Researcher: The target is a plasmid stabilization protein from Actinomycetota: MIIRFHPDVYKQLQQLPRSVFPAVLNQIIGLAQDSRPHGCKKLVGGGGNDWRVRVGEYRIVYEIDDEGQSVTVMRVAHRRDVYR

The starting nanobody, numbered sequentially, is: EVQLLESGGGLVQPGGSLRLSCAASGRSISDYLMGWFRQAPGKGREFVATINPSGGTTYYGDSVKGRFTISRDNSKNTAYLQMNSLRAEDTAVYYCAAMGWSASTISYDPGGFYWGQGTQVTVSS

Structure prediction before any mutation:
């Protein structure tokens, strides 16, 4: 699967604490191999195919396009700051 | 489009050193985060290291911190991984990666993420 980033994500990744960045990037890379990994949760309400995984206190919100064989990372944020 | 070709892998004894190279073509990597990931048999890809476009900020996986050094030479369109004090658990296929690292990259490269074909590193007893 192809990984794509929503424009906001580049800044969000650059703002991650140094201790968290490797784990977040590992999780994102894993989505190309398995877009529905253990511990993922499908988000309801929003009208799309939106999912979430956790990395410590952080959340990765992403969209799956099974037809296009792509995952778009929509947001990376601390659980207290995650909005849609 | 960015094409990445890794080289420098091989067989090495525990405690030895190797230097991996990742030659990029098709586009300058000067606006890209460069990284190294690895995949051992039966495992998913694991983060090893990244380096920002200017070279001023690096990140390392906990298992390689202090032993591996990522670097880049934008004038040669190449990234490197110096691997020292190699252990049997470092045995893997090592992949170079390039990621768009600014909002401006999105306008000319919305795909965002590129992989090399990998180079085998084997640390054998």
């Amino acid at each position: 699967m192809i990984i794509r980033f929503h424009p906001d994500v580049y800044k969000q990744l650059q703002q991650l604490p140094r201790s968290v960045f490797p784990a977040v990037l590992n999780q994102i890379i894993g989505l190309a191999q398995d877009s529905r990994p253990h511990g993922c949760k499908k988000l309801v309400g929003g009208g799309g195919n939106d999912w979430r995984v956790r990395v410590g206190e952080y959340r990765i919100v992403y969209e799956i396009d099974d037809e296009g064989q792509s995952v778009t990372v929509m947001r990376v944020a601390h659980r207290r700051d995650v909005y849609r | 489009e960015v094409q990445l070709l890794e080289s420098g892998g091989g067989l090495v004894q525990p405690g030895g050193s190797l230097r991996l190279s990742c030659a990029a073509s098709g586009r300058s990597i000067s606006d890209y985060l460069m990284g190294w990931f690895r995949q051992a048999p039966g495992k998913g890809r694991e983060f090893v290291a990244t380096i920002n476009p200017s070279g001023g900020t690096t990140y390392y996986g906990d298992s390689v911190k202090g032993r591996f050094t990522i670097s880049r030479d934008n004038s040669k369109n190449t990234a490197y991984l110096q691997m020292n004090s190699l252990r049997a658990e470092d045995t893997a296929v090592y992949y170079c990666a390039a990621m768009g690292w600014s909002a401006s990259t999105i306008s000319y490269d919305p795909g965002g993420f590129y992989w090399g074909q990998g180079t085998q590193v084997t640390v054998s007893s």

Modeller: All structures and binding changes here are computational predictions, not measurements.

Researcher: What do the binder edits W101L and G112R, both in CDR3, do?

Modeller: They are predicted to impair binding, so the starting design remains the template, the design each trial builds on. W101 lies against target L13, Q14 and F21, with a backbone hydrogen bond to Q14, while G112 has no lasting contact. The variant cannot be placed reliably, so its contacts are unknown.

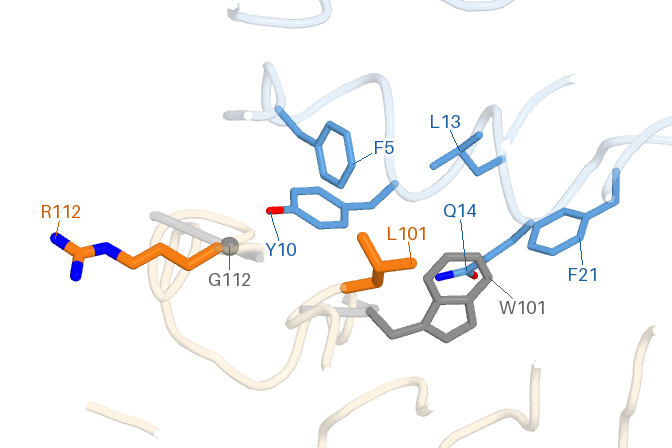
W101L and G112R are overlaid on the template's pose near target L13, Q14 and F21, with old side chains gray, new ones orange and target residues blue. Here and below, any dashes link polar atoms that lie close in one sampled model; a bond that most other predictions lack is treated as absent in the text.

Researcher: How about L33R in CDR1, Y59R in CDR2 and F113P in CDR3?

Modeller: They are expected to reduce affinity sharply. L33 grazes target F21, Y59 rests on R18 and F21, and F113 covers I3, F5 and I29. No dependable pose emerges, but removing aromatic rings from this largely hydrophobic surface is a plausible cost.

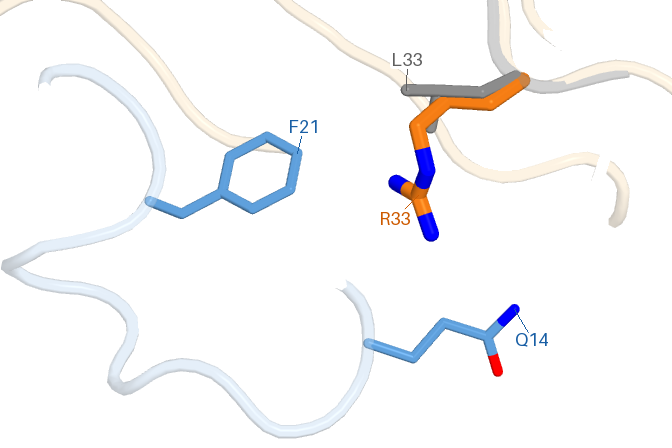
L33R is overlaid on the template's pose beside target Q14 and F21.

Researcher: And P110E with F113I?

Modeller: This pair is predicted to improve binding and enters the template. I113 stays against target I3 and F5, though it no longer reaches I29; its branched side chain may suit that strand. E110 gives up proline's faint contact with target R4, and binder F47 loses target F21. These losses don't explain the gain.

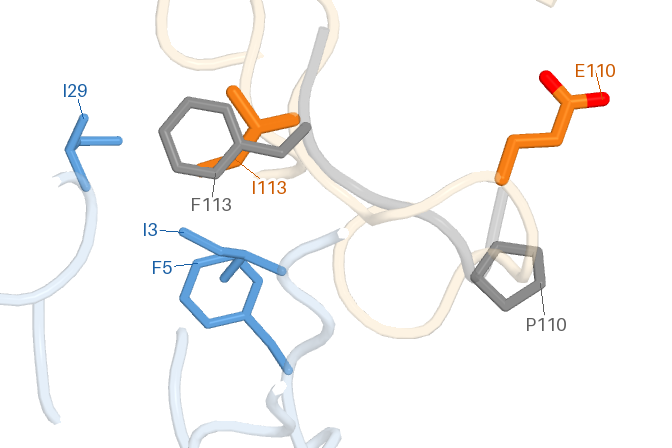
F113I and P110E are shown with target I3, F5 and I29.

Researcher: What follows from T58L, S102G and I113V?

Modeller: Binding is predicted to be greatly impaired. In the template, T58 has a backbone hydrogen bond to target R18, and S102 brushes target Y10. Valine might fill less of the space I113 occupies against target I3 and F5, but the variant's placement is uncertain.

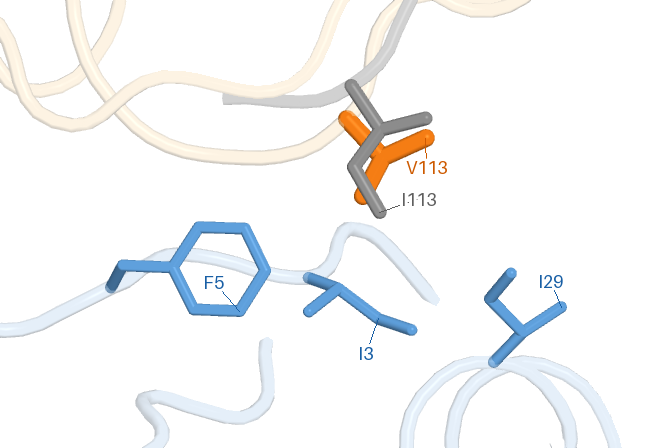
I113V appears beside target I3, F5 and I29.

Researcher: What about M99I and W101L, in CDR3?

Modeller: Together they are predicted to be very harmful. I99 keeps methionine's contact with target F5 and adds L25, but L101 meets only target Y10, where tryptophan spans L13, Q14 and F21. That lost coverage may outweigh new backbone hydrogen bonds from binder Y108 to target R4 and binder G112 to target I3.

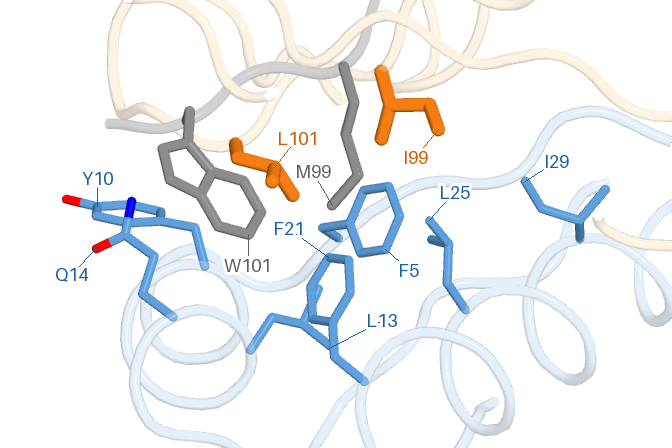
W101L and M99I are shown among target F5, Y10, L13, Q14, F21 and L25.

Researcher: How do M99V, S102T and D109E fare?

Modeller: A large reduction in affinity is expected. V99 still meets target F5, while the light contacts of S102 with target Y10 and D109 with target R4 disappear. Such small changes don't account for the size of the drop.

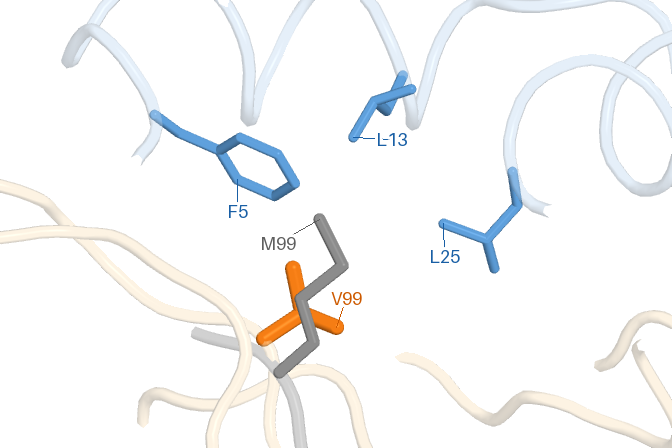
M99V is drawn with target F5, L13 and L25.

Researcher: Suppose the edits are M99Q, W101F, D109A and G112V.

Modeller: They are predicted to impair binding severely, and the new geometry is unresolved. Glutamine would bring a polar group beside target F5, and phenylalanine offers L13, Q14 and F21 less surface than tryptophan. D109 and G112 only skim the target's strand beforehand.

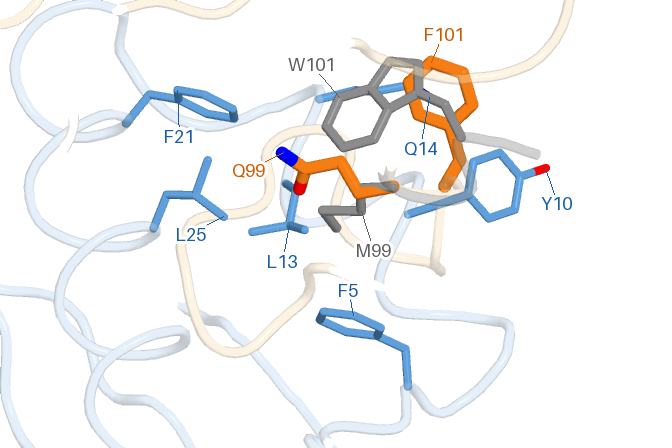
W101F and M99Q are overlaid on the template's pose near target F5, L13, Q14 and F21.

Researcher: What comes of I106V, D109Y and G112E?

Modeller: This trial is predicted to be harmful. Formerly marginal positions engage: Y109 meets target H6 and T72, and E112 meets I2 and forms a salt bridge with R4. However, V106 loses isoleucine's contacts with target F5, P7 and Y10, and binder W101 leaves Q14 and F21, possibly outweighing those gains.

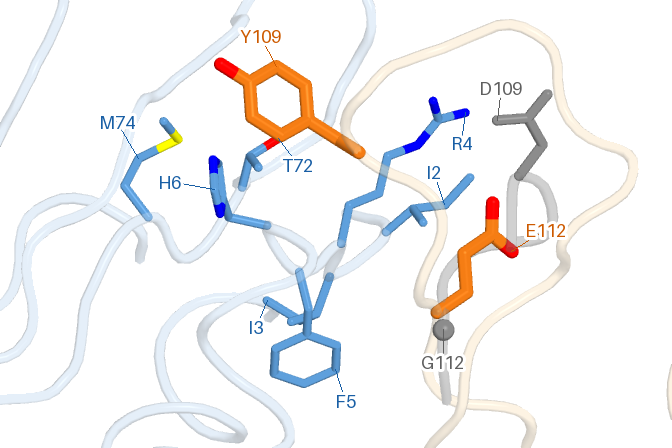
G112E and D109Y are shown with target I2, R4, H6 and T72.

Researcher: And T57Y with Y59M, in CDR2?

Modeller: They are expected to reduce affinity greatly. T57 only grazes target R18, whereas Y59 lies against both R18 and F21. Methionine may substitute poorly for that flat ring, although there is no trustworthy pose to check.

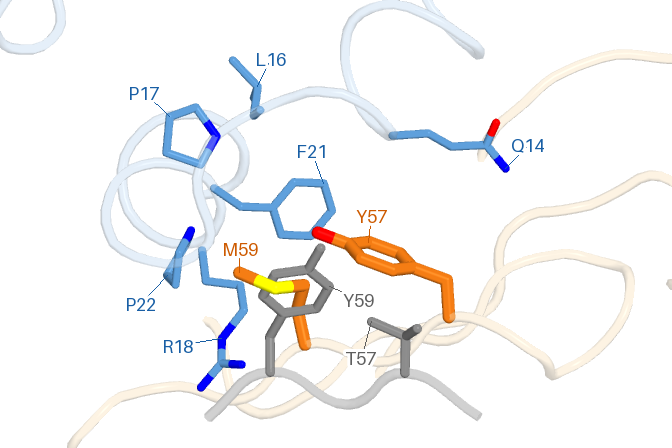
Y59M and T57Y appear near target R18, F21 and P22.

Researcher: What about Y59E, S102T, S107T and G112P?

Modeller: The set is predicted to be highly harmful, with no clear binding geometry. Glutamate could in principle pair with target R18, but it removes the ring beside F21. The other edited positions have only glancing contacts in the template.

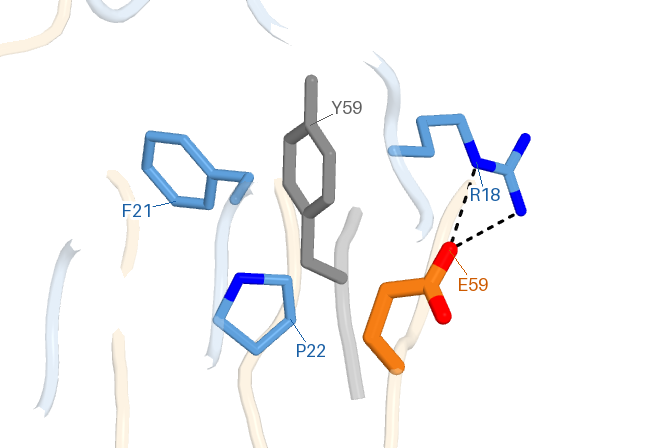
Y59E is drawn beside target R18, F21 and P22.

Researcher: How does Y59Q do alongside S102L?

Modeller: The pair is predicted to impair binding strongly. Q59 still reaches target R18 and F21, so proximity alone seems insufficient. L102 loses serine's light touch on target Y10, and binder W101 gains Y10 but leaves F21, which may also matter.

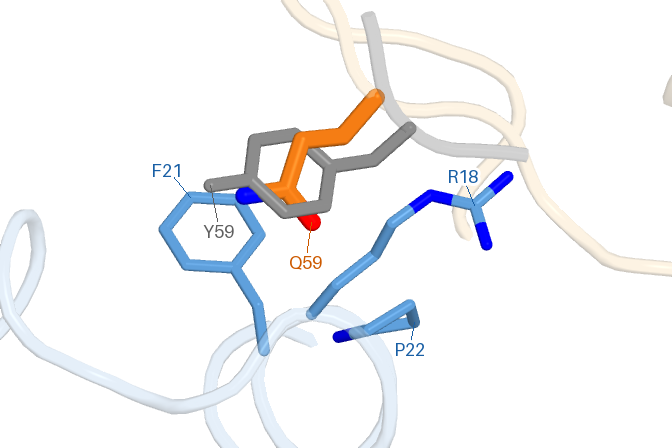
Y59Q is shown with target R18, F21 and P22.

Researcher: What happens with T58D, G100A and G112R?

Modeller: These are expected to enhance affinity, and all join the template. D58 keeps the backbone hydrogen bond to target R18, whose charge it may complement. Where the glycines offer little contact, A100 now meets target Y10 and R112 meets I2. Binder G111 also pairs its backbone with target F5, and binder F47 regains F21. No single edit can take the credit.

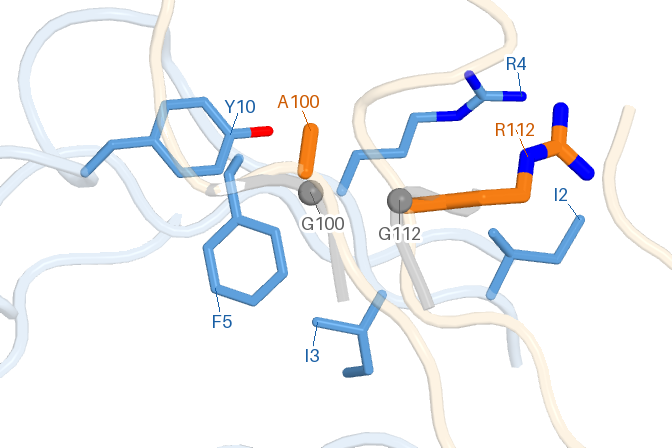
G112R and G100A appear with target I2, R4, F5 and Y10.

Researcher: And D58N, Y59L and G111V?

Modeller: Affinity is expected to fall steeply. The edits remove a negative charge and an aromatic ring near target R18, and add a branched side chain where G111 bonds to the backbone of target F5. Without a reliable pose, any could be responsible.

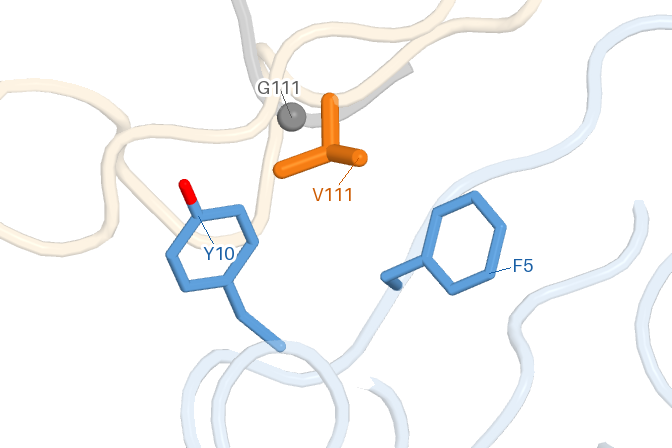
G111V is shown near target F5 and Y10.

Researcher: What does L33M with W101L give?

Modeller: It is predicted to be very harmful. M33 makes firmer contact with target F21 than leucine does. L101 meets target Y10 and Q14 but gives up L13, F21 and the hydrogen bond to Q14, while binder A100 loses Y10. Poorer coverage of the target's helices may be the cost.

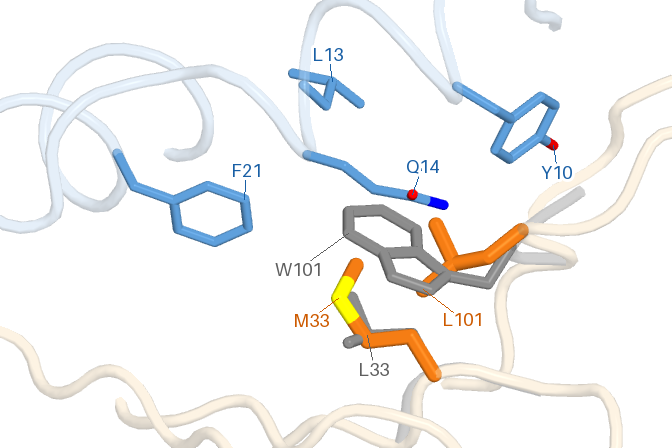
W101L and L33M are drawn with target Y10, L13, Q14 and F21.

Researcher: How about M99I, W101L, Y108R and G111L?

Modeller: This combination is predicted to improve binding and becomes the template. L101 trades target Q14 and F21 for F5 and Y10 while retaining L13, and I99 keeps F5 but loses Y10. R108 reaches target P7, where tyrosine has no stable contact. L111 preserves the backbone bond to target F5 and adds contact with F5 and P7. Since M99I and W101L are predicted to be very harmful on an earlier template, their effect apparently depends on the surrounding residues.

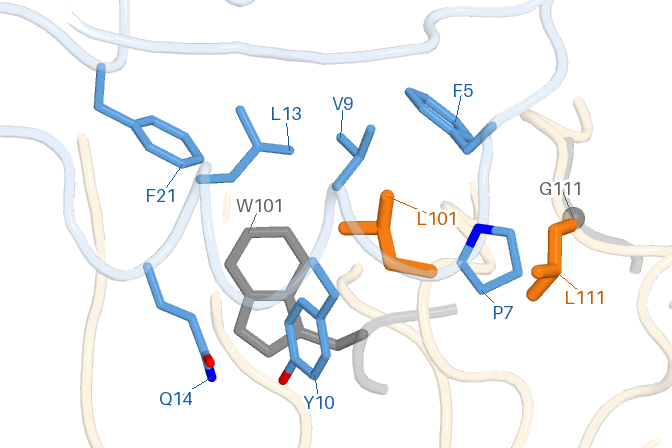
W101L and G111L are shown among target F5, P7, Y10 and L13.

Researcher: What do T57I and Y59R do?

Modeller: They are expected to reduce affinity substantially. I57, like threonine, only brushes target R18. R59 keeps target F21 and hydrogen-bonds to the backbone of Q14, but loses R18, perhaps through charge repulsion. Binder R108 also leaves target P7.

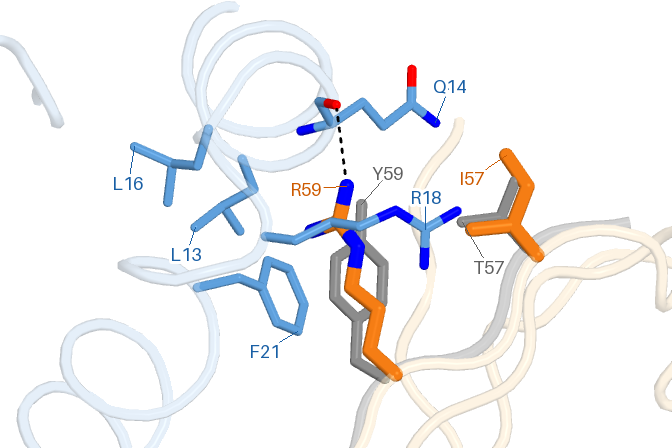
Y59R and T57I appear beside target Q14, R18 and F21.

Researcher: And A103F, L111Y and R112K?

Modeller: They are predicted to impair binding. Y111 retains the contacts with target F5 and P7, and K112 those with I2 and the like-charged R4. F103 exchanges a faint touch on target P7 for contact with Y10, while binder L101 loses target L13. The larger rings may shift the loop.

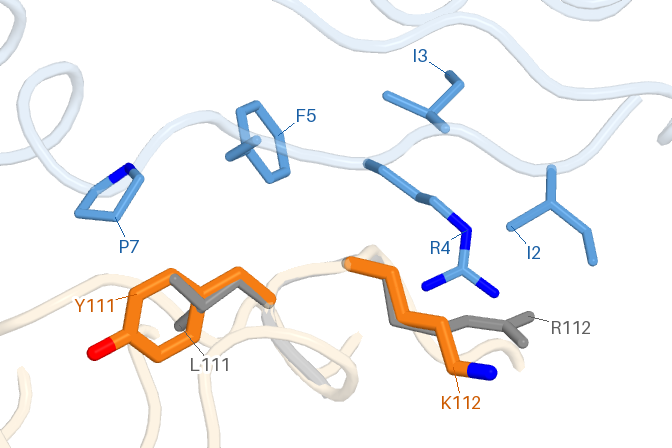
R112K and L111Y are drawn with target I2, R4, F5 and P7.

Researcher: What is the outcome of D58L, L101V and L111Q?

Modeller: They are predicted to be severely harmful, and the pose is uncertain. Valine may fall short of target F5, Y10 and L13, glutamine is more polar than leucine beside F5 and P7, and L58 removes the charge near target R18.

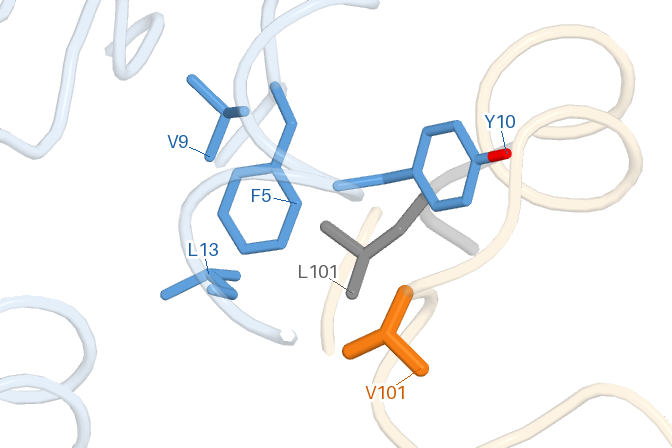
L101V is shown with target F5, Y10 and L13.

Researcher: What about D58Q, L101I, R112F and I113D?

Modeller: A major loss of affinity is expected. I113 pairs its backbone with target I3 and nestles against I3 and F5, where burying aspartate would probably be costly. The other edits alter the partners of target R18, L13 and I2, and no credible pose separates their effects.

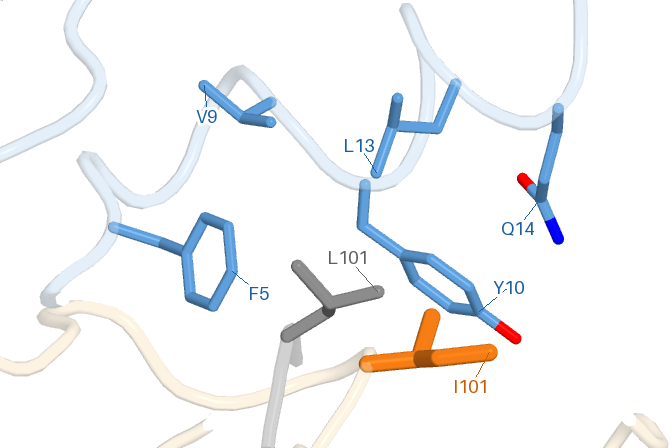
L101I is overlaid on the template's pose near target F5, Y10 and L13.

Researcher: Which design is best overall?

Modeller: The template carrying T58D, M99I, G100A, W101L, Y108R, P110E, G111L, G112R and F113I. Its interface is confidently modelled, and it is predicted to bind far better than the start: EVQLLESGGGLVQPGGSLRLSCAASGRSISDYLMGWFRQAPGKGREFVATINPSGGTDYYGDSVKGRFTISRDNSKNTAYLQMNSLRAEDTAVYYCAAIALSASTISRDELRIYWGQGTQVTVSS

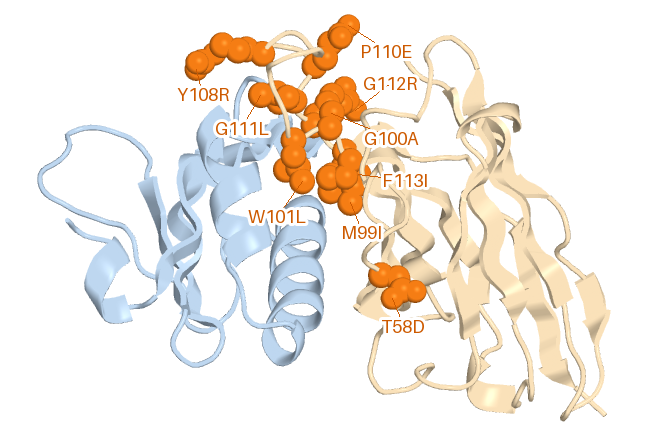
The final complex shows the target in pale blue and the binder in pale orange, with side chains that differ from the start as orange spheres.

Researcher: What does this target want from a binder?

Modeller: The predictions favor a CDR3 that pairs with the target's strand and covers it with aliphatic side chains. Binder L111 and I113 bond to the backbones of target F5 and I3, binder I99 also meets F5, and binder L101 links target F5, Y10 and L13. At the edges, binder R108 and R112 lie against target P7 and I2.

On the helices, they favor aromatic Y59 against target R18 and F21, with acidic D58 alongside. The binder's framework supplies further rings: F47 covers target F21, P22 and L25, while F37 and W115 meet I29.

They disfavor replacing binder Y59, putting proline or aspartate at 113, or shrinking W101 without support from the rest of the loop. Every trial combines edits, so these preferences for individual positions remain inferences.